Antibody Fv against a Zoogloeaceae oxidoreductase

A helix-borne arginine, met by two antibody aspartates, marks this site on a Zoogloeaceae oxidoreductase probably involved in sulfite reduction. The sequence may cover just one domain. All structures and binding effects here are computed estimates, untested by experiment.

Target: MGTVIKINEGIVEDAAQLVPLARWLEWREAGQVPHPGSGVWLEPDDDFDALLPDLDRLTLIAVNFPVFTDGRGYSVARLLRERHGYRRELRAVGDVLRDQLYFMRRCGFDAFALRADQDAELALRAFDDYSVSYQ

Starting Fv: VH: EVQLVESGGGLVQPGGSLRLSCAASGFTISDHFMDWVRQAPGKGLEWVADVDARLNLRIYNQRFKGRFTLSVDRSKNTLYLQMNSLRAEDTAVYYCARYAMLELGFDYWGQGTLVTVSS VL: DIQMTQSPSSLSASVGDRVTITCKASQDLLVFVAWYQQKPGKAPKLLIYSADNLETGVPSRFSGSGSGTDFTLTISSLQPEDFATYYCQQVVYQPLTFGQGTKVEIK

Modelled complex:
């Protein structure tokens, strides 16, 4: 649970349950039905190809940034969006700073769990358009 | 095949307005980021604005804040740039470009449309 | 704004020459720089993405390298169709910016 910036929704408190990839795969192998509203948490070096059979039914994928200088999560996001056609929520989590949001958006992220020391209101203003989209 | 065709450029007086169009074919515009990039005669490239057409989220180069408005008509698969309060420094060729996330760059461009702002 | 400073601003070269163009960024961009070729009267064409990956259909004489703040575009053996202006581009920081361009001319 925590504060998330979602494009077109602004700042929200989100209680989504995030499950590591390995645990998701165990549930799938066991024939278990995931809880509605559950999402998958990916580490940068996870083999997310294992998740591809589930993309049509996933509503949330989170990609972890262990440190803000780690660039591997950007590649994961771009592949999910453009190669694999994932169209639902793609969330950046972990060491996420305000100054990265523009680039994260350009990589296909549309939701952001900022690091606790970041001002979500200031970060939202980085998008210039969060209050006006009617033309 | 993917094509982008700009139109709507022309001669306009300072303070005037123009609306540029970018008609897309060969892909669905609402599945992509789309950008406007301009180039003044003999000069380099300058980014104007983008839209994430999936989410209808627009970001503008602060240099153009309040004067330029980007919009998408999904039924016509067309991107628009409304330019108001035009100045001589806005004279440029305006390109519509499709953004490719895998490349983090622009994989298709239109031919450009010339806007000339002069008395 | 992120400054993308290209060197040289222009150069003259002969067919067959090795040409090197540099792009220096005012902040760390990791590897996220693209290179474009633009011929007179035409739109730019993407050549290189993420510093060193060739776009589909781009001849293997083009190569890119670099990370952080220093990036290089190399043409190993210049061909007549390579006389053009070349731009580097970043998308990491708002606003998206291009280098000022490097014009490669015949001589």
């Amino acid at each position: 649970m925590g504060t998330v910036i979602k494009i077109n929704e602004g700042i929200v408190e989100d209680a989504a349950q995030l499950v590591p990839l390995a645990r998701w795969l165990e549930w799938r192998e066991a024939g278990q039905v995931p809880h509605p509203g559950s999402g998958v948490w990916l580490e940068p070096d996870d083999d997310f190809d294992a998740l591809l059979p589930d993309l049509d039914r996933l509503t949330l994928i989170a990609v972890n940034f262990p440190v803000f200088t780690d660039g591997r999560g950007y590649s994961v996001a771009r592949l999910l969006r453009e190669r694999h056609g994932y169209r639902r929520e793609l969330r950046a989590v972990g060491d996420v700073l305000r100054d990265q949001l523009y680039f994260m958006r350009r990589c296909g992220f549309d939701a952001f769990a900022l690091r606790a020391d970041q001002d979500a209101e200031l970060a939202l203003r980085a998008f210039d358009d969060y209050s006006v989209s009617y033309q | 095949e993917v094509q982008l065709v700009e139109s709507g450029g022309g001669l306009v007086q300072p303070g005037g307005s123009l609306r540029l169009s970018c008609a897309a074919s060969g892909f669905t515009i609402s599945d992509h980021f789309m950008d406007w990039v301009r180039q003044a005669p003999g000069k380099g490239l300058e980014w104007v604005a983008d839209v994430d057409a999936r989410l209808n989220l627009r970001i503008y180069n602060q240099r153009f804040k309040g004067r330029f408005t980007l919009s998408v008509d999904r039924s016509k698969n067309t991107l628009y740039l409304q330019m108001n309060s035009l100045r001589a420094e806005d004279t440029a060729v305006y390109y519509c470009a499709r953004y490719a996330m895998l490349e983090l760059g622009f994989d298709y461009w239109g031919q450009g449309t010339l806007v000339t702002v002069s008395s | 704004d992120i400054q993308m400073t290209q060197s040289p601003s222009s150069l003259s070269a002969s067919v067959g020459d090795r040409v090197t163009i540099t792009c220096k960024a005012s902040q760390d961009l990791l590897v996220f720089v693209a290179w474009y070729q633009q011929k007179p009267g035409k739109a730019p064409k993407l050549l290189i993405y993420s510093a060193d990956n060739l776009e589909t259909g781009v001849p293997s004489r083009f190569s890119g390298s670099g990370s952080g703040t220093d990036f290089t575009l190399t043409i190993s053996s210049l061909q007549p169709e390579d006389f053009a202006t070349y731009y580097c581009q970043q998308v990491v920081y708002q606003p998206l910016t291009f280098g000022q361009g490097t014009k490669v001319e015949i001589k």

H: and L: denote the heavy and light chains, each numbered sequentially; target residues have no prefix. The arginine is R106, paired with H:D35 and H:D50. CDR-H2 reaches I7 and R105, CDR-H3 lies against R78 and E82, and the light chain covers Y74, Y102 and F103. Each mutant is built on and compared with the current lead, initially the starting Fv.

1. H:R54H + H:L104Y + L:V91T makes the modelled interaction much weaker. No reliable pose emerges. In the lead, H:R54 sits near the like-charged R81, H:L104 rests on R78 and F103, and L:V91 touches F103 and R106. This mutant alone cannot show which change is costly.

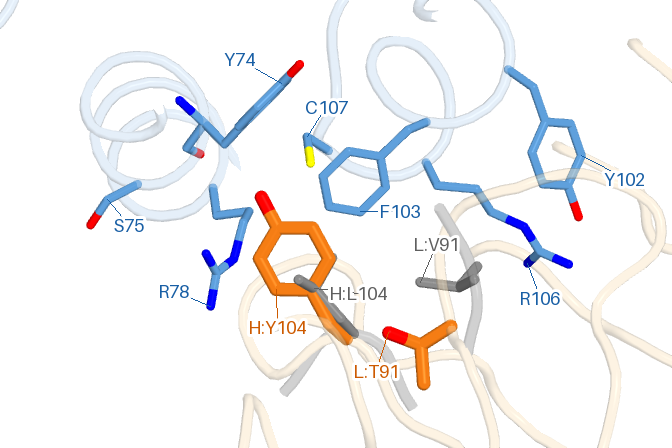
H:L104Y + L:V91T laid onto the lead's pose near R78, F103 and R106, with old side chains gray, new ones orange and target residues blue. The close-ups each come from a single predicted structure, whose polar contacts are dashed; the text goes by what most predictions agree on, which may be fewer bonds.

2. With H:L104Y alone, the modelled interaction is again far weaker. The pose remains uncertain, so this mutation could account for the previous result by itself. The space leucine fills by R78 and F103 probably suits a large, hydroxyl-bearing ring poorly.

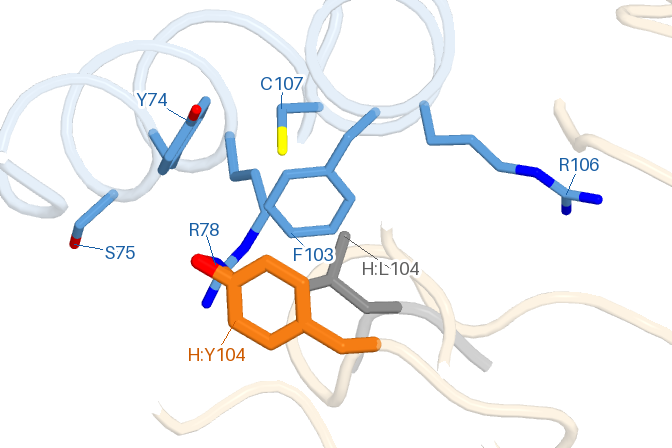
H:L104Y beside R78, F103 and C107.

3. H:L55H + H:L104F sharply weakens the modelled interaction. Histidine keeps the CDR-H2 contact with I7, while phenylalanine keeps R78 and F103 and adds C107. However, H:L57 and H:Y99 lose hydrogen bonds to R105 and R106. The ring may displace neighbouring loops, though the histidine could contribute.

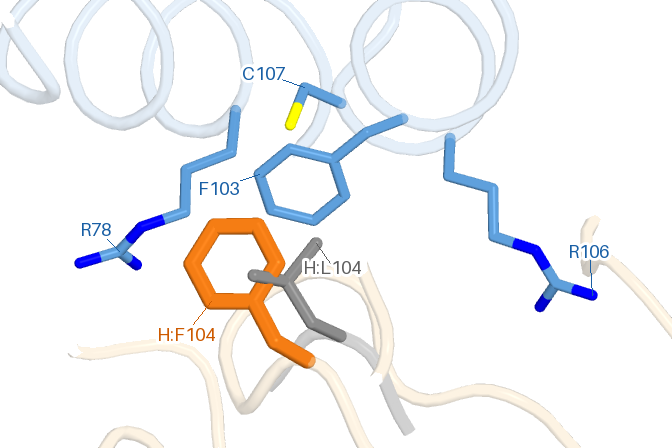
H:L104F among R78, F103, R106 and C107.

4. H:N56G strengthens the modelled interaction and becomes the current lead. The CDR-H2 asparagine only grazes S133, and glycine has no lasting target contact, but neighbouring H:L57 now reaches F127. Glycine's backbone freedom may help the loop settle.

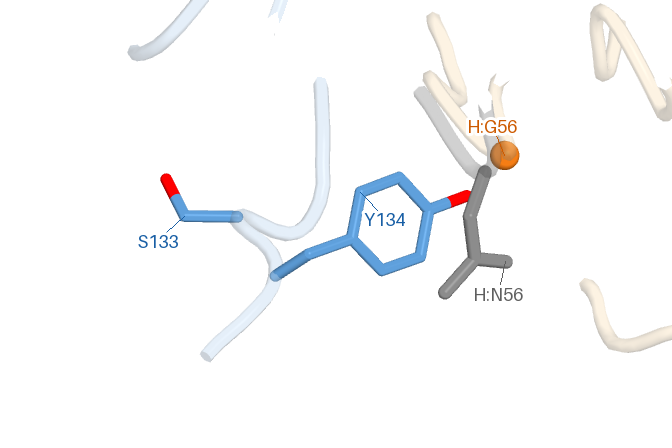
H:N56G near S133 and Y134.

5. H:F33K + H:R54A leaves the modelled interaction far weaker. The complex has no dependable pose. Lysine puts positive charge where the CDR-H1 ring lies against R105 and R106. Alanine removes an arginine that, in the current lead, forms a salt bridge with D110 and a hydrogen bond to the R87 backbone. Either change could be responsible.

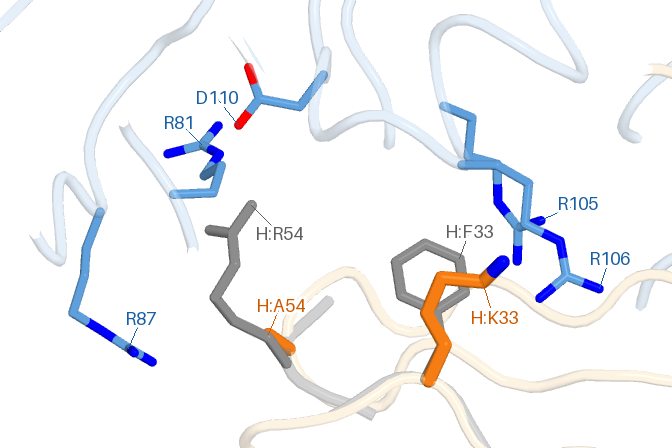
H:F33K + H:R54A laid onto the lead's pose near R87, R105, R106 and D110.

6. After H:Y99Q, the modelled interaction is much weaker. The CDR-H3 tyrosine leans on R106 and hydrogen-bonds to its backbone. Glutamine still touches and hydrogen-bonds to R106, but the H:D35 salt bridge disappears. The ring may help hold the arginine among its acidic partners.

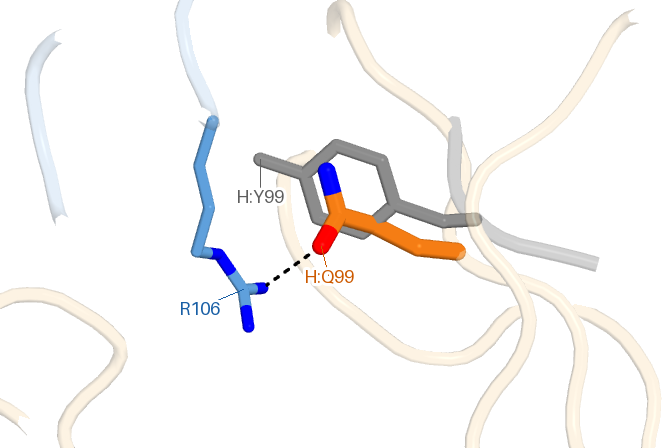
H:Y99Q beside R106.

7. H:L102G + H:L104S gives a weaker modelled interaction. Glycine keeps the backbone hydrogen bond to R78, but loses the one to E82 and leucine's packing on R78, L79 and E82. Serine trades packing on R78 and F103 for a hydrogen bond to R78. That polar contact apparently cannot replace the nonpolar surface removed from CDR-H3.

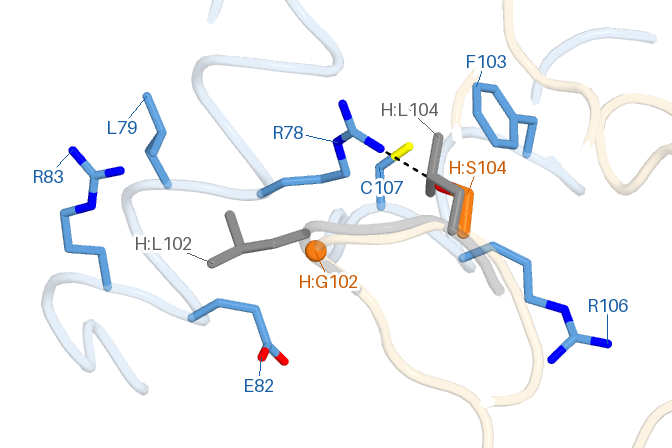
H:L102G + H:L104S near R78, L79, E82 and F103.

8. With H:L57F + L:F32Y + L:L96E, the modelled interaction gets stronger, and all three are carried forward. H:F57 retains I7, R105 and F127 and extends to D129 and Y130. L:Y32 keeps the contacts with Y74 and F103. In CDR-L3, a leucine that scarcely reaches Y102 and R106 becomes a glutamate that hydrogen-bonds to the first and forms a salt bridge with the second. Broader packing and charge pairing are both plausible causes.

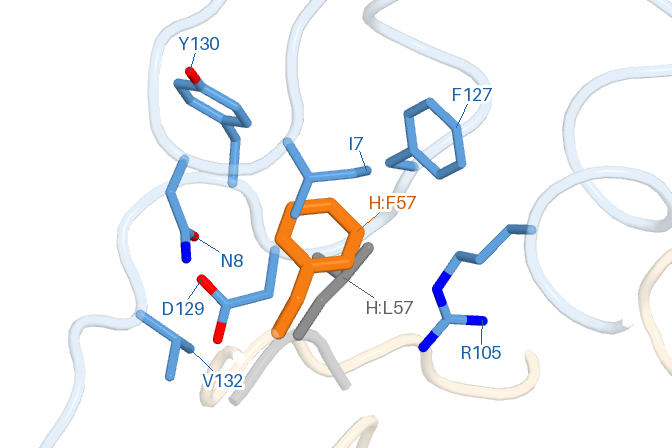
H:L57F among I7, R105, F127, D129 and Y130.

9. H:Y99F leaves the modelled interaction essentially unchanged, and the lead stays. Phenylalanine still lies against R106 but cannot hydrogen-bond to its backbone. Together with the glutamine result, this suggests that the ring matters more than the hydroxyl.

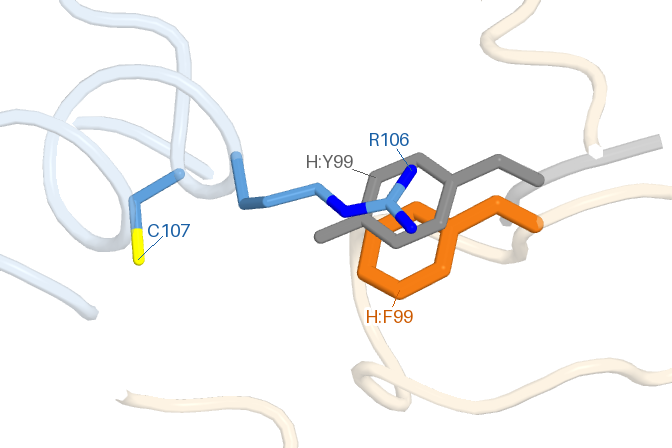
H:Y99F beside R106 and C107.

10. The modelled interaction becomes much weaker with H:L104Q + L:Y32F. Both positions keep their target neighbours, yet H:Y99 and H:M101 lose hydrogen bonds to R106 and R78. A polar amide may sit poorly against F103, although the light-chain reversion is not tested separately.

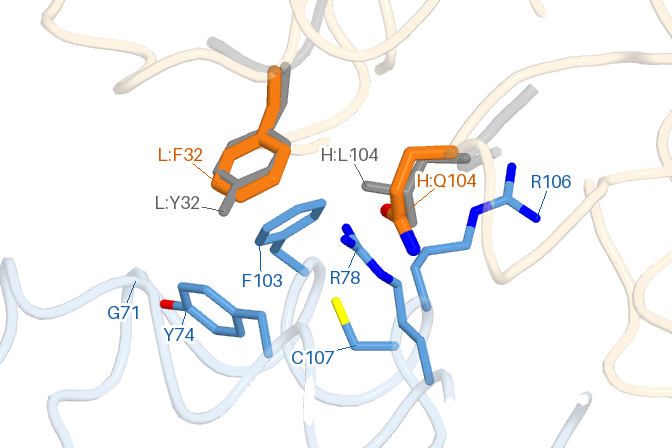
H:L104Q + L:Y32F near Y74, R78 and F103.

11. H:A53L makes little difference to the modelled interaction and is not kept. Alanine just brushes Y134, and leucine finds no stable partner. Nearby CDR-H2 contacts with D129 and Y130, including the H:R58 salt bridge, drop out at little apparent cost.

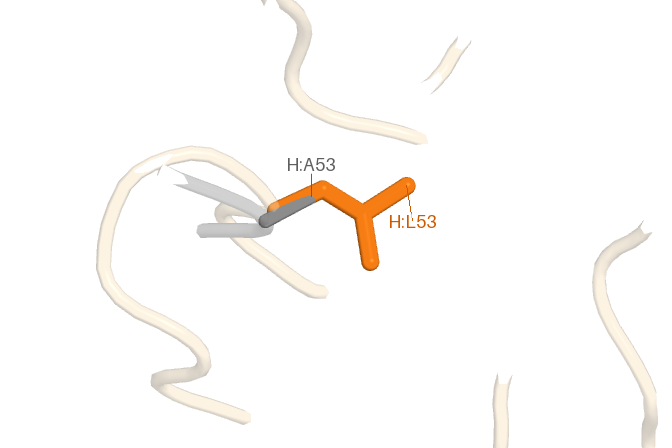
H:A53L, with no target residue close enough to draw.

12. H:F33L + L:Y32D greatly weakens the modelled interaction. No pose can be assigned with confidence. The mutations remove one ring from R105 and R106 and another from Y74 and F103. A short, charged aspartate is probably a poor partner for that aromatic patch.

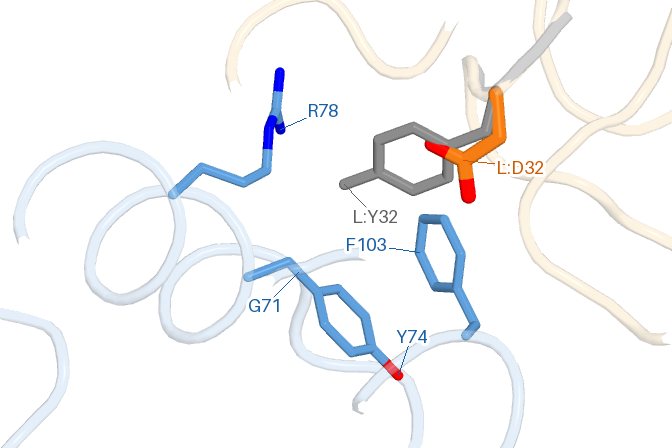
L:Y32D laid onto the lead's pose near Y74 and F103.

13. With H:F106K, the modelled interaction holds roughly steady, and the lead is retained. This CDR-H3 phenylalanine hardly contacts the target's R106, and lysine brings a like charge close to it. Nearby acidic residues may soften the repulsion.

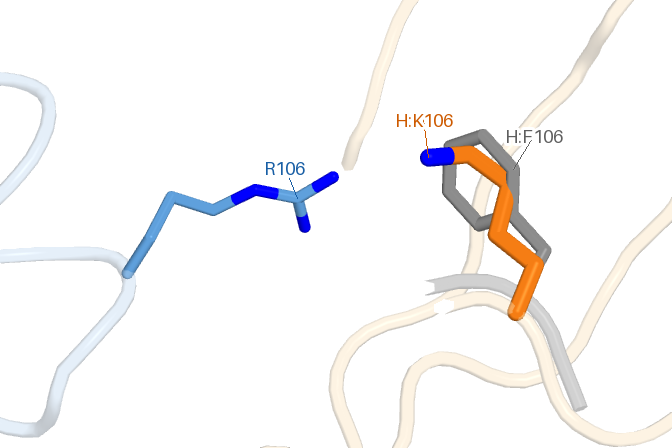
H:F106K near the target's R106.

14. L:V91I + L:Q94P yields a stronger modelled interaction and takes over as the current lead. These CDR-L3 positions touch F103 and Y102, respectively, both before and after, so the contacts do not explain the gain. Isoleucine may fill space better, and proline may stiffen the loop.

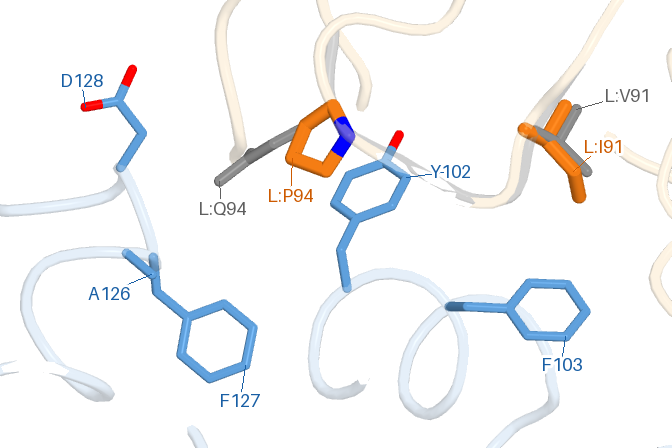
L:V91I + L:Q94P near Y102, F103 and F127.

15. H:F33L on its own weakens the modelled interaction. Leucine keeps R106 but loses R105, and H:F57 loses its backbone hydrogen bond to R105. A flat ring probably spans the two arginines better. The milder loss suggests that L:Y32D adds to the damage in mutant 12, though the leads differ.

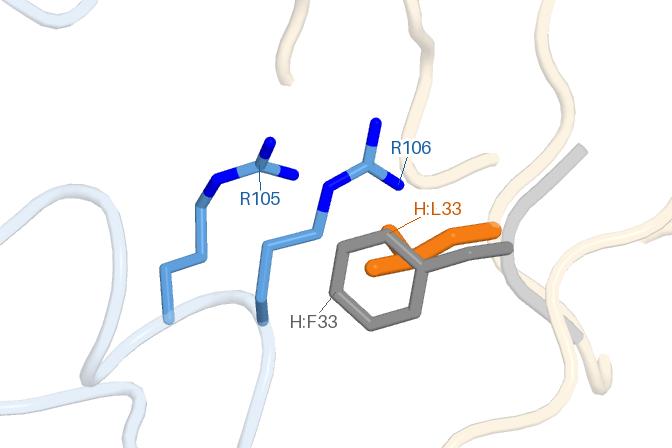
H:F33L beside R105 and R106.

The best design is mutant 14, carrying H:N56G + H:L57F + L:F32Y + L:V91I + L:Q94P + L:L96E. Its modelled interaction is much stronger than that of the starting Fv, and its interface is confidently predicted.

Final Fv: VH: EVQLVESGGGLVQPGGSLRLSCAASGFTISDHFMDWVRQAPGKGLEWVADVDARLGFRIYNQRFKGRFTLSVDRSKNTLYLQMNSLRAEDTAVYYCARYAMLELGFDYWGQGTLVTVSS VL: DIQMTQSPSSLSASVGDRVTITCKASQDLLVYVAWYQQKPGKAPKLLIYSADNLETGVPSRFSGSGSGTDFTLTISSLQPEDFATYYCQQIVYPPETFGQGTKVEIK

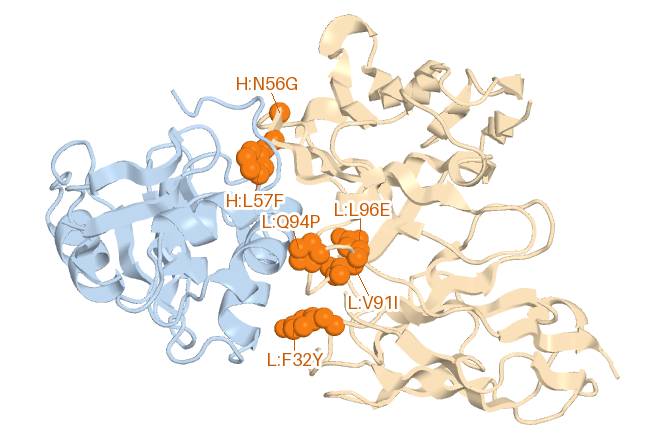
The final complex, with the target pale blue, the binder pale orange and side chains that differ from the start as orange spheres.

The predictions favor surrounding R105 and R106 with acids and rings: H:D35, H:D50 and L:E96 for charge, phenylalanine at H:33, and tyrosine or phenylalanine at H:99. Along R78, L79 and E82, they favor the packing and backbone hydrogen bonds of H:M101 and H:L102, with H:L104 bridging R78 and F103.

Y74, Y102 and F103 are best matched in these models by aromatic or nonpolar side chains at L:32, L:91 and L:94. In CDR-H2, glycine at H:56 is preferred, with H:F57 covering I7, R105 and F127. Support for L:E96, H:F57 and the other light-chain changes comes only from combined mutants.

The predictions argue against removing the ring at H:33 or H:99 and against replacing H:L104 with aromatic or polar residues, though only tyrosine is tried there alone. Charge at H:33 or L:32 also looks unfavorable, while the substitutions at the peripheral H:53 and H:106 offer no predicted gain.